The target was a RelE/StbE family addiction module toxin from Parabacteroides.

Target sequence: MEYIVKWMPIAQLDLEDIYQFYLSKSEQVANDIWNRLLESADPLKIFAYAGPVEPLLANREKEYHSLVVEKHFKLIYYIEGNNVRITAVWDIRRDPEYLKYSIK

Starting antibody Fv, with heavy (HC) and light (LC) chains each numbered sequentially: VH: EVQLVESGGGLVQPGRSLRLSCTASGFTFNIAFMSWVRQAPGKGLEWVAEIQIKQSNSHTEYAESVKGRFTISRDDSKSIVYLQMNSLRTEDTALYYCTRLVSYYDTDDGYIRNLEWVWGKGTTVTVSS VL: DIQMTQSPSSVSASVGDRVTITCRASQSVDDEFNWYQQKPGKAPKLLIYAADNLASGVPSRFSGSGSGTDFTLTISSLQPEDFASYFCQQYYDAPYTFGGGTKVEME

A model of the two together, with the target as the first chain:
């Protein structure tokens, strides 16, 4: 039995923002990080609980999990029935207040 | 800066086919999810279809009302998204918009991200005997 | 598909009136929910995002509330430029369905 991984609209926009940032530096780097971010979600289809509970969001109603990708990024997600909902792609070098305010 | 221009609408008889095109500019097309939304005359908006990017095998989603009859596709080299509409019915009569989701931060609070769908002007499809 | 039931379908009102529009989702959409204004011949304009956040440049007389399945758009004191159609939309699951719309008309 596999989970359905859903990239929520706001997470889709996070991916675009990250791509555009790296595109200004190097198209190759932008393409590489883009592909790795998308691919990193594939294991969640089987191992939805592979990511630990995200400490920055521990006080929320939803139980948010995270996976570190490419050392500097986290996929932020929660599990709802058979769905894994990716709600943010977070650059851990940014002010954590941005993450806290962007996630309810 | 983001611009979406739809074309290919027209008058067709029920049971026939029509292909809509949407030409996109002002953003990196091949990493954007693209959608079609329609609005029947004097009626509300209806989300029709979405197509994801190549890295997700161009996954598609459809409203139940068009599933099996409509096909969304994309040509990343030309920055065009298509809607192939087969077995058209009178209830498919509508203004068809190409849309994509964008974001911007609130000028009063740099932490709050606004979500907005960018819309073209639409192309009219009339299905009538 | 998540069904979005919007009511009323139309409202006759005068400048200065308080107008309330509701939208109900067939299942929880959390706060992944927008309100739009649409004037004839124009594409929809975002008013409220994430259920209760006022979009940039939108007057403070507009407000949104709700979460889960029941959502409300309120115009506290209707102005002449507010006569338009209003739509709700969920973006929790594709297809990102819209409500049927509410036309706010001059009485």
């Amino acid at each position: 039995m596999e989970y359905i991984v859903k990239w929520m609209p706001i997470a889709q926009l996070d991916l675009e923002d990250i791509y555009q940032f790296y595109l200004s530096k190097s198209e190759q780097v932008a393409n590489d990080i883009w592909n790795r971010l998308l691919e990193s979600a594939d294991p969640l289809k089987i191992f939805a609980y592979a990511g630990p509970v995200e400490p920055l969001l521990a006080n929320r109603e939803k139980e948010y999990h995270s996976l570190v990708v490419e050392k500097h990024f986290k996929l932020i997600y929660y599990i709802e029935g058979n769905n894994v909902r990716i709600t943010a792609v977070w650059d851990i070098r940014r002010d954590p207040e941005y993450l806290k305010y962007s996630i309810k | 800066e983001v611009q979406l221009v739809e074309s290919g609408g027209g008058l067709v008889q029920p049971g026939r086919s029509l292909r809509l095109s949407c030409t996109a500019s002002g953003f990196t097309f091949n990493i954007a999810f693209m959608s079609w939304v329609r609005q029947a005359p004097g009626k509300g908006l209806e989300w029709v279809a979405e197509i994801q990017i190549k890295q997700s095998n161009s996954h598609t989603e459809y409203a139940e009302s068009v599933k099996g009859r409509f096909t969304i596709s994309r040509d990343d080299s030309k920055s065009i998204v298509y809607l192939q509409m087969n077995s058209l019915r009178t209830e498919d009569t509508a203004l068809y918009y190409c849309t994509r989701l964008v974001s911007y931060y609130d000028t009063d609070d740099g932490y709050i991200r606004n979500l907005e769908w960018v819309w073209g002007k639409g192309t009219t499809v009339t299905v009538s005997s | 598909d998540i069904q979005m039931t919007q009511s009323p379908s139309s409202v006759s009102a005068s400048v200065g009136d308080r107008v309330t529009i509701t939208c109900r989702a067939s299942q929880s959409v959390d706060d992944e929910f927008n309100w739009y204004q649409q004037k004839p011949g124009k594409a929809p304009k975002l008013l409220i995002y994430a259920a209760d956040n006022l979009a940039s440049g939108v007057p403070s007389r507009f407000s949104g509330s709700g979460s889960g399945t029941d959502f409300t758009l309120t115009i506290s004191s209707l102005q002449p430029e507010d006569f338009a159609s209003y739509f709700c939309q969920q973006y929790y699951d594709a297809p990102y369905t819209f409500g049927g719309g509410t036309k706010v008309e001059m009485e």

Every structure and binding outcome described here was predicted by computation, not measured.

## Variant 1

HC A32Y replaced an alanine with no stable target contact, and HC Y111R a tyrosine that hydrogen-bonded to target D95 and lay against Y98. Computed binding fell sharply. HC Y32 bonded to target E16 and HC R111 met target Y98 and Y101, but the D95 bond disappeared, as did one from HC Q55 to target W34. Those losses may have outweighed the gains. The starting design remained the template.

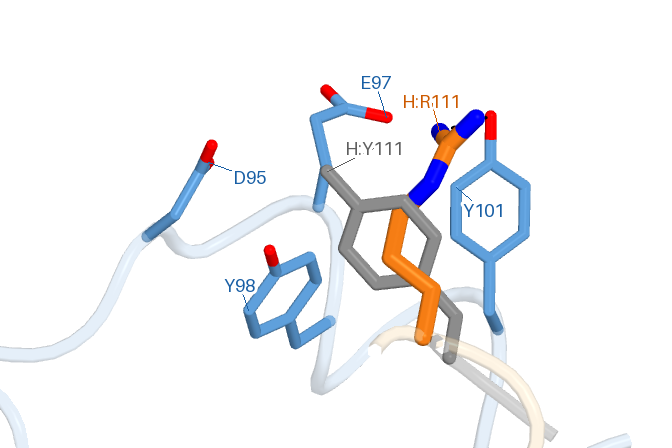
HC Y111R, with the old side chain in gray, the new one in orange and target D95, Y98 and Y101 in blue. Throughout, dashed lines are the polar contacts of just the one model drawn; the description keeps to bonds found in a majority of the models.

## Variant 2

LC E32Y changed a glutamate without lasting contacts. LC Y92F removed the hydroxyl from a tyrosine that touched target M8 and hydrogen-bonded to E80 and R85. Predicted affinity increased greatly, and both swaps entered the template. LC Y32 covered target M8 and P9, while LC F92 rested on target M8 and R85 without hydrogen bonds. Burying that nonpolar patch plausibly helped, although neither swap was tested alone.

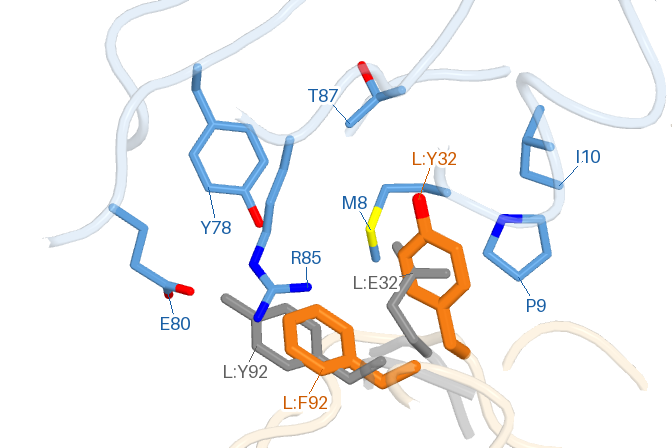
LC Y92F and E32Y beside target M8, P9, E80 and R85.

## Variant 3

HC D109S and I112T altered two CDR-H3 residues that had no persistent target partner. Computed binding held level, and the template was kept. Neither new side chain engaged the target, which probably explained the indifference.

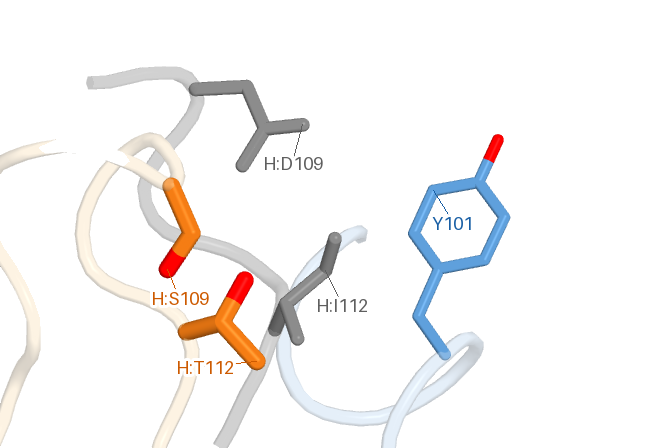
HC I112T and D109S, shown with target Y101.

## Variant 4

HC G110S replaced a glycine whose backbone bonded to target Y98, and LC F92Y restored the hydroxyl on the ring against target M8 and R85. The variant was predicted to bind about as well as the template and was not adopted. HC S110 also bonded to target Y98, and LC Y92 to target Y78, E80 and R85. The added bonds may only have repaid the cost of displacing water.

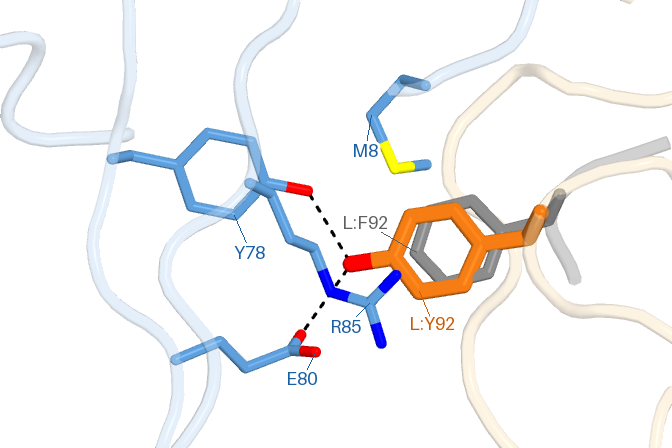
LC F92Y among target M8, Y78, E80 and R85.

## Variant 5

HC F33H and LC Y32H replaced rings lying on target Q12 and on target M8 and P9, respectively. Predicted affinity was essentially unchanged, so the template stood. HC H33 retained target Q12, while LC H32 only grazed target M8. Gains elsewhere, including HC I53 against target L38, may have compensated.

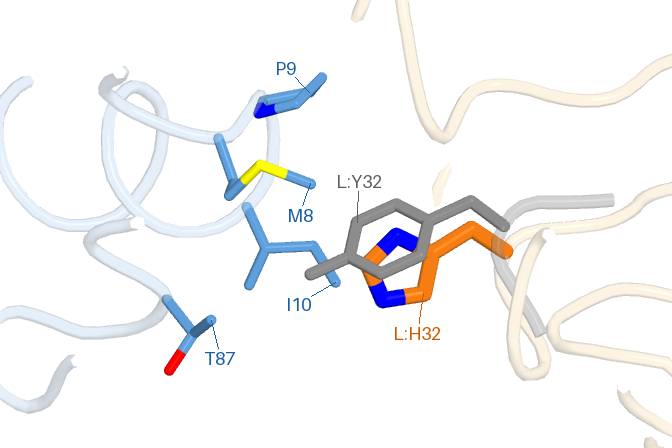
LC Y32H near target M8, P9 and I10.

## Variant 6

HC R100F and LC D30N removed charges that formed salt bridges with target E16 and K62, respectively. By the model, this variant was far less likely to bind. HC F100 found no stable partner, while LC N30 hydrogen-bonded to target Y78. Losing one or both ion pairs was the likely cause.

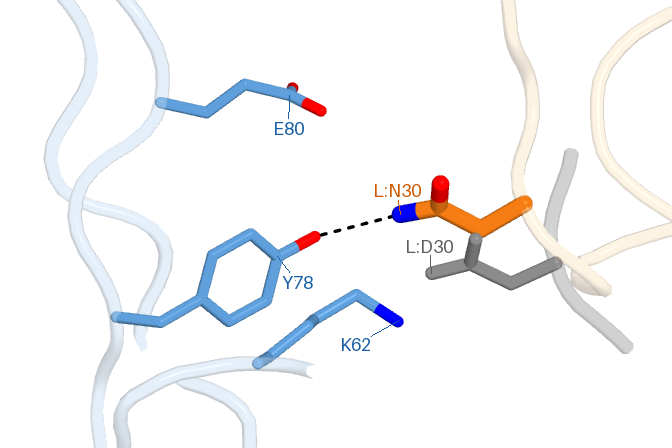
LC D30N with target K62, Y78 and E80.

## Variant 7

HC N30F replaced an asparagine without lasting contacts, and HC V102K a valine that brushed target L13. Computed binding went up, and both swaps were carried forward. HC F30 settled against target Y19 and W34, while HC K102 still only skimmed target L13. HC Y105 gained a bond to target D17, and HC Y111 lost its bond to target D95. The new aromatic cluster seemed the likelier source of the gain.

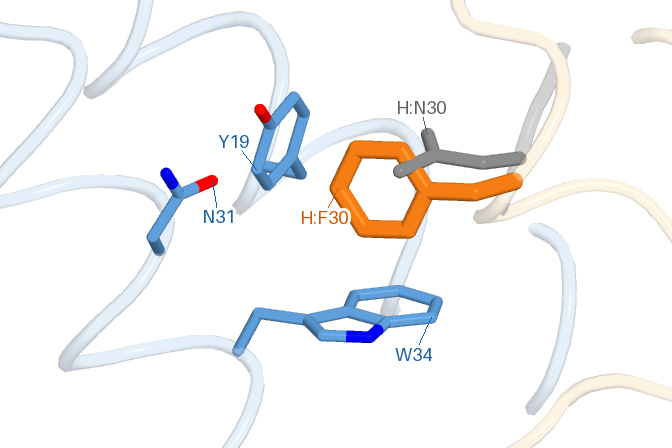
HC N30F beside target Y19, N31 and W34.

## Variant 8

LC F33L changed a residue with no regular target contact, and LC F92Y the ring on target M8 and R85. The pair was predicted to bind worse than the template. LC L33 stayed out of contact, and LC Y92 again bonded to target Y78, E80 and R85. Since that tyrosine had been tolerated in variant 4, altered packing beneath CDR-L1 was possible, but the contacts gave no clear explanation.

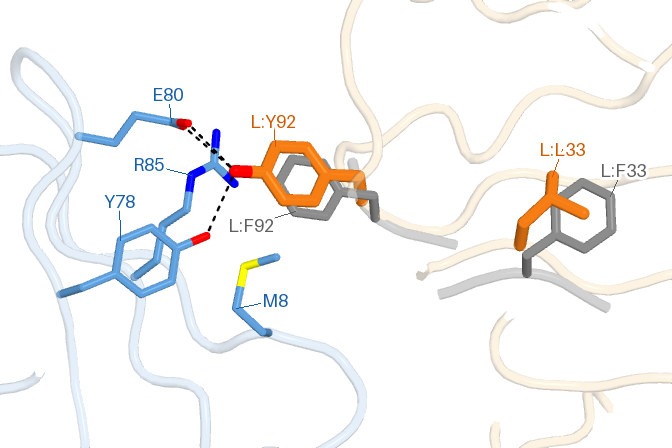
LC F92Y and F33L with target M8, Y78, E80 and R85.

## Variant 9

HC I53M replaced an isoleucine against target W34 and L38, and LC Y32F a tyrosine spanning target M8, P9 and I10. Predicted affinity decreased steeply. HC M53 lost target L38, and LC F32 lost target P9. Thinner coverage of the two nonpolar patches probably hurt, though their shares could not be separated.

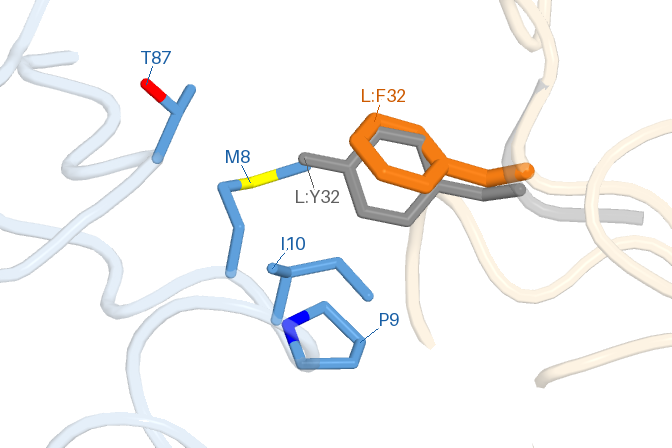
LC Y32F near target M8, P9 and I10.

## Variant 10

HC F33A removed a ring resting on target Q12, and HC S56L enlarged a serine that lacked a steady partner. This variant was more likely to bind, by the model, and became the template. HC A33 hardly reached target Q12, but HC L56 fitted against target W7 and L38. Extending the hydrophobic contact there apparently mattered more than keeping the ring.

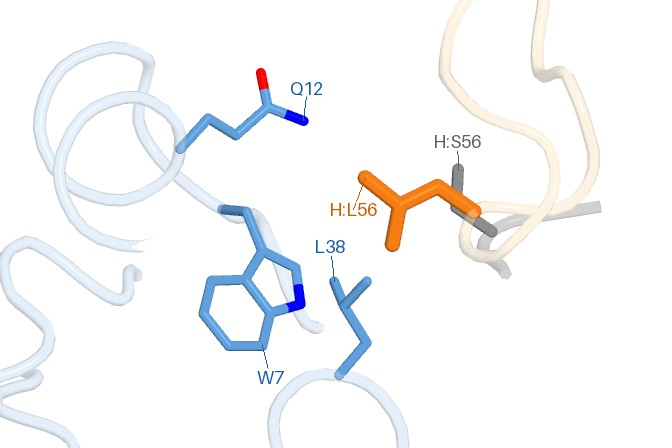
HC S56L with target W7, Q12 and L38.

## Variant 11

HC K102F replaced a lysine at the edge of target L13, and LC D93Y an aspartate salt-bridged to target K6 and R85. Computed binding dropped far below the template's. The binder could not be placed reliably, so its new contacts were unknown. Crowding by the rings and loss of the charges were only possible explanations.

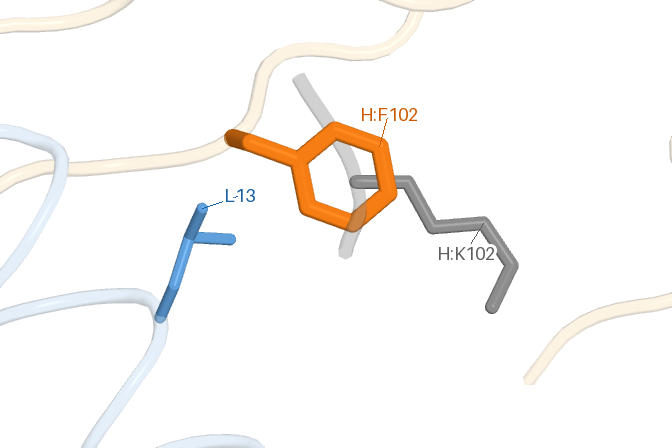
HC K102F near target L13, with the variant laid onto the template's pose.

## Variant 12

HC L101M changed a leucine on target L13, and LC D93S removed the charge paired with target K6 and R85. Predicted affinity stayed about the same, and neither swap was kept. HC M101 reached target P9 as well as L13, while LC S93 disengaged. Either those salt bridges were dispensable or the extra packing offset their loss.

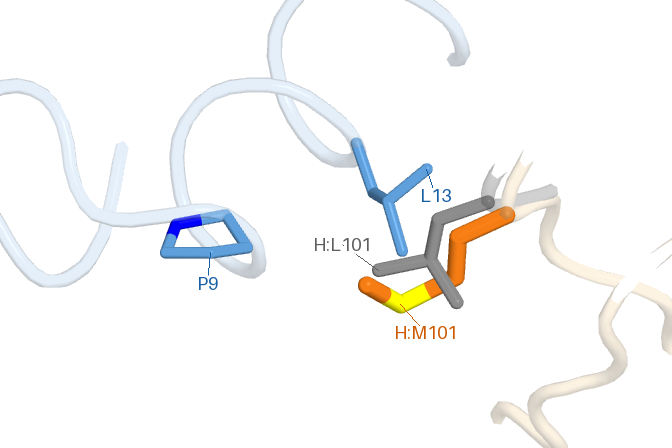
HC L101M beside target P9 and L13.

## Variant 13

HC L115Y replaced a leucine touching target I10, alongside LC F33L at a position without stable contacts. The model rated binding about equally likely, and the template was retained. HC Y115 spanned target I10 and L13, and LC L33 remained unengaged. The wider contact may have added little, or masked a cost of the LC swap.

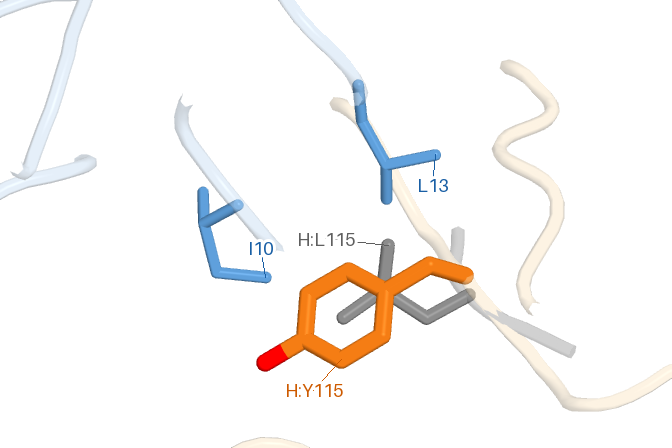
HC L115Y next to target I10 and L13.

## Variant 14

HC F30E put a charge in place of the ring on target Y19 and W34, and LC D93Y replaced the partner of target K6 and R85. Computed binding went down. HC E30 made no lasting contact, HC T28 lost its bond to target Q20, and LC Y93 lay on target M8 and R85 without salt bridges. Breaking the aromatic cluster was a plausible cause, although the LC swap may have contributed.

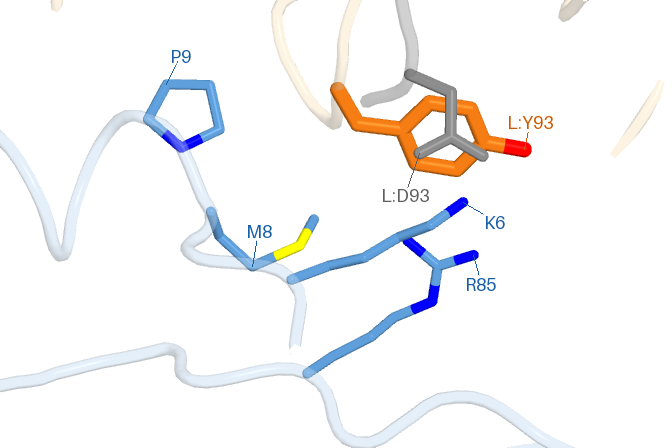
LC D93Y among target K6, M8 and R85.

## Variant 15

HC L101S shortened the leucine on target L13, and HC R113S removed an arginine salt-bridged to target D14 and D17. Predicted binding was much the same, and the template stayed. HC S101 only brushed target L13, and HC S113 lost contact. These losses did not explain the level result, which suggested that neither original side chain was essential.

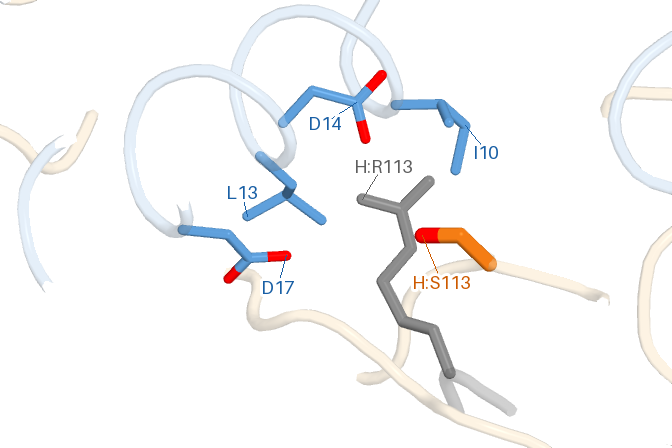
HC R113S with target L13, D14 and D17.

## Variant 16

HC I53P replaced the isoleucine on target W34 and L38, and HC K102I the lysine grazing target L13. The variant was predicted to bind much worse. It docked differently, with HC P53 disengaged and HC I102 against target P9, Q12 and L13. Proline may have distorted CDR-H2, or the new isoleucine may have favored the shifted arrangement.

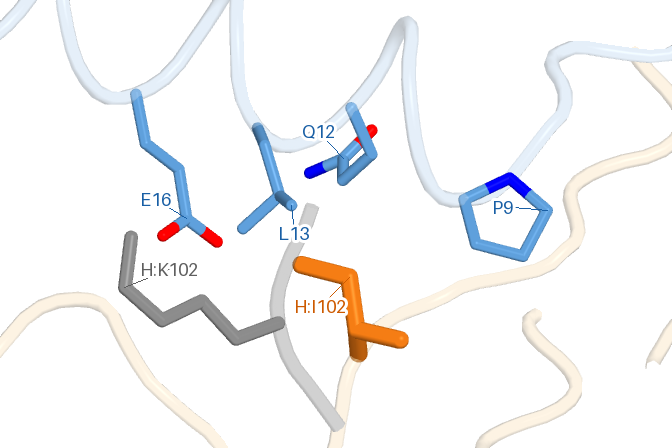
HC K102I near target P9, Q12 and L13, with the template laid onto the variant's pose.

## Variant 17

HC L101F enlarged the leucine on target L13, and LC D30G removed an aspartate that paired with target K62 and bonded to Y78. Computed binding showed no clear change, so the template was kept. HC F101 covered target P9, Q12 and L13, while LC G30 had no stable partner. Unless the ring compensated, this pointed to HC R100F as the costlier swap in variant 6.

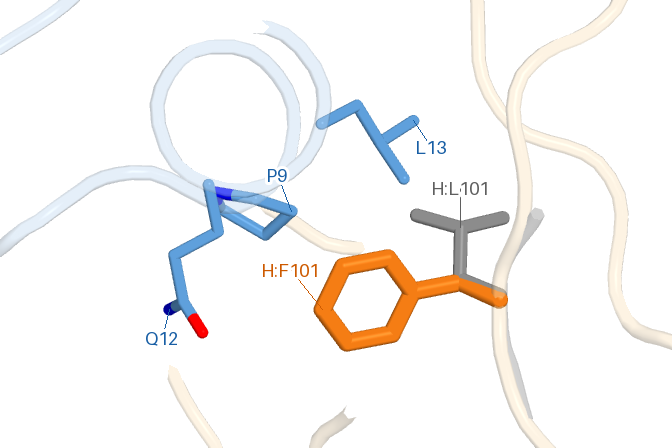
HC L101F beside target P9, Q12 and L13.

## Variant 18

HC L56T replaced the leucine on target W7 and L38, and LC F92H the ring on target M8 and R85. Predicted affinity decreased. HC T56 scarcely reached target W7 and lost L38, whereas LC H92 kept both neighbors. Lost leucine packing seemed the simpler explanation, though a more polar ring could also have hurt.

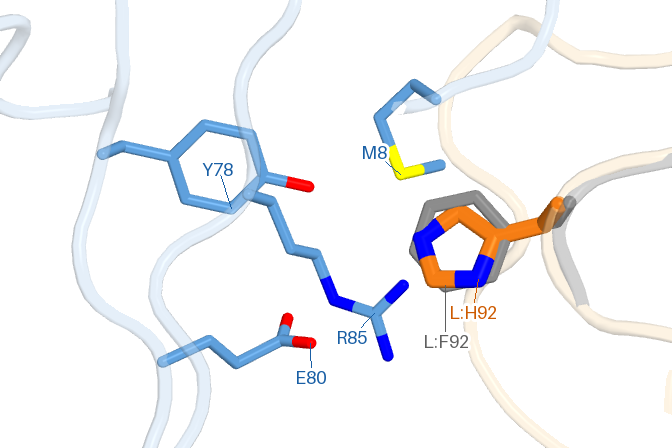
LC F92H with target M8, Y78, E80 and R85.

## Best design

Variant 10 ranked best overall. It differed from the start by HC N30F, F33A, S56L and V102K and LC E32Y and Y92F, and was predicted to bind far better, with a confidently modelled interface.

Its sequence: VH: EVQLVESGGGLVQPGRSLRLSCTASGFTFFIAAMSWVRQAPGKGLEWVAEIQIKQLNSHTEYAESVKGRFTISRDDSKSIVYLQMNSLRTEDTALYYCTRLKSYYDTDDGYIRNLEWVWGKGTTVTVSS VL: DIQMTQSPSSVSASVGDRVTITCRASQSVDDYFNWYQQKPGKAPKLLIYAADNLASGVPSRFSGSGSGTDFTLTISSLQPEDFASYFCQQYFDAPYTFGGGTKVEME

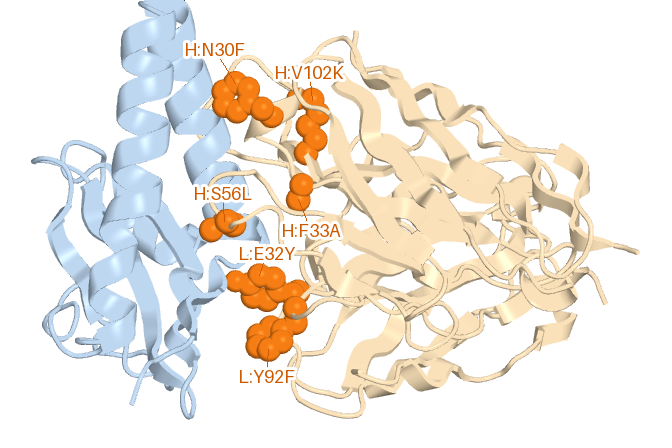
The whole final complex, with the target pale blue, the binder pale orange and side chains differing from the start as orange spheres.

## What the target wanted

The predictions favored nonpolar coverage of two target patches, although paired swaps left each residue's role an inference. Target W7, Y19, W34 and L38 were best matched by an aromatic ring at HC 30 and branched aliphatic side chains at HC 53 and 56. Target M8, P9 and I10 suited rings at LC 32 and 92, with tyrosine and phenylalanine, respectively, in the best design.

Among the charges, HC R100 opposite target E16 looked most worth keeping. Salt bridges from HC R113, LC D30 and LC D93 were each lost in a variant with unchanged computed binding, and HC 101 accepted both small and large side chains. Extra hydrogen bonds from LC 92 brought no evident gain.

The predictions favored avoiding polar replacements at HC 30 and 56, methionine or proline at HC 53, and phenylalanine or isoleucine at HC 102. LC Y32F, LC D93Y and the pairing of HC A32Y with Y111R also appeared only in variants predicted to bind worse.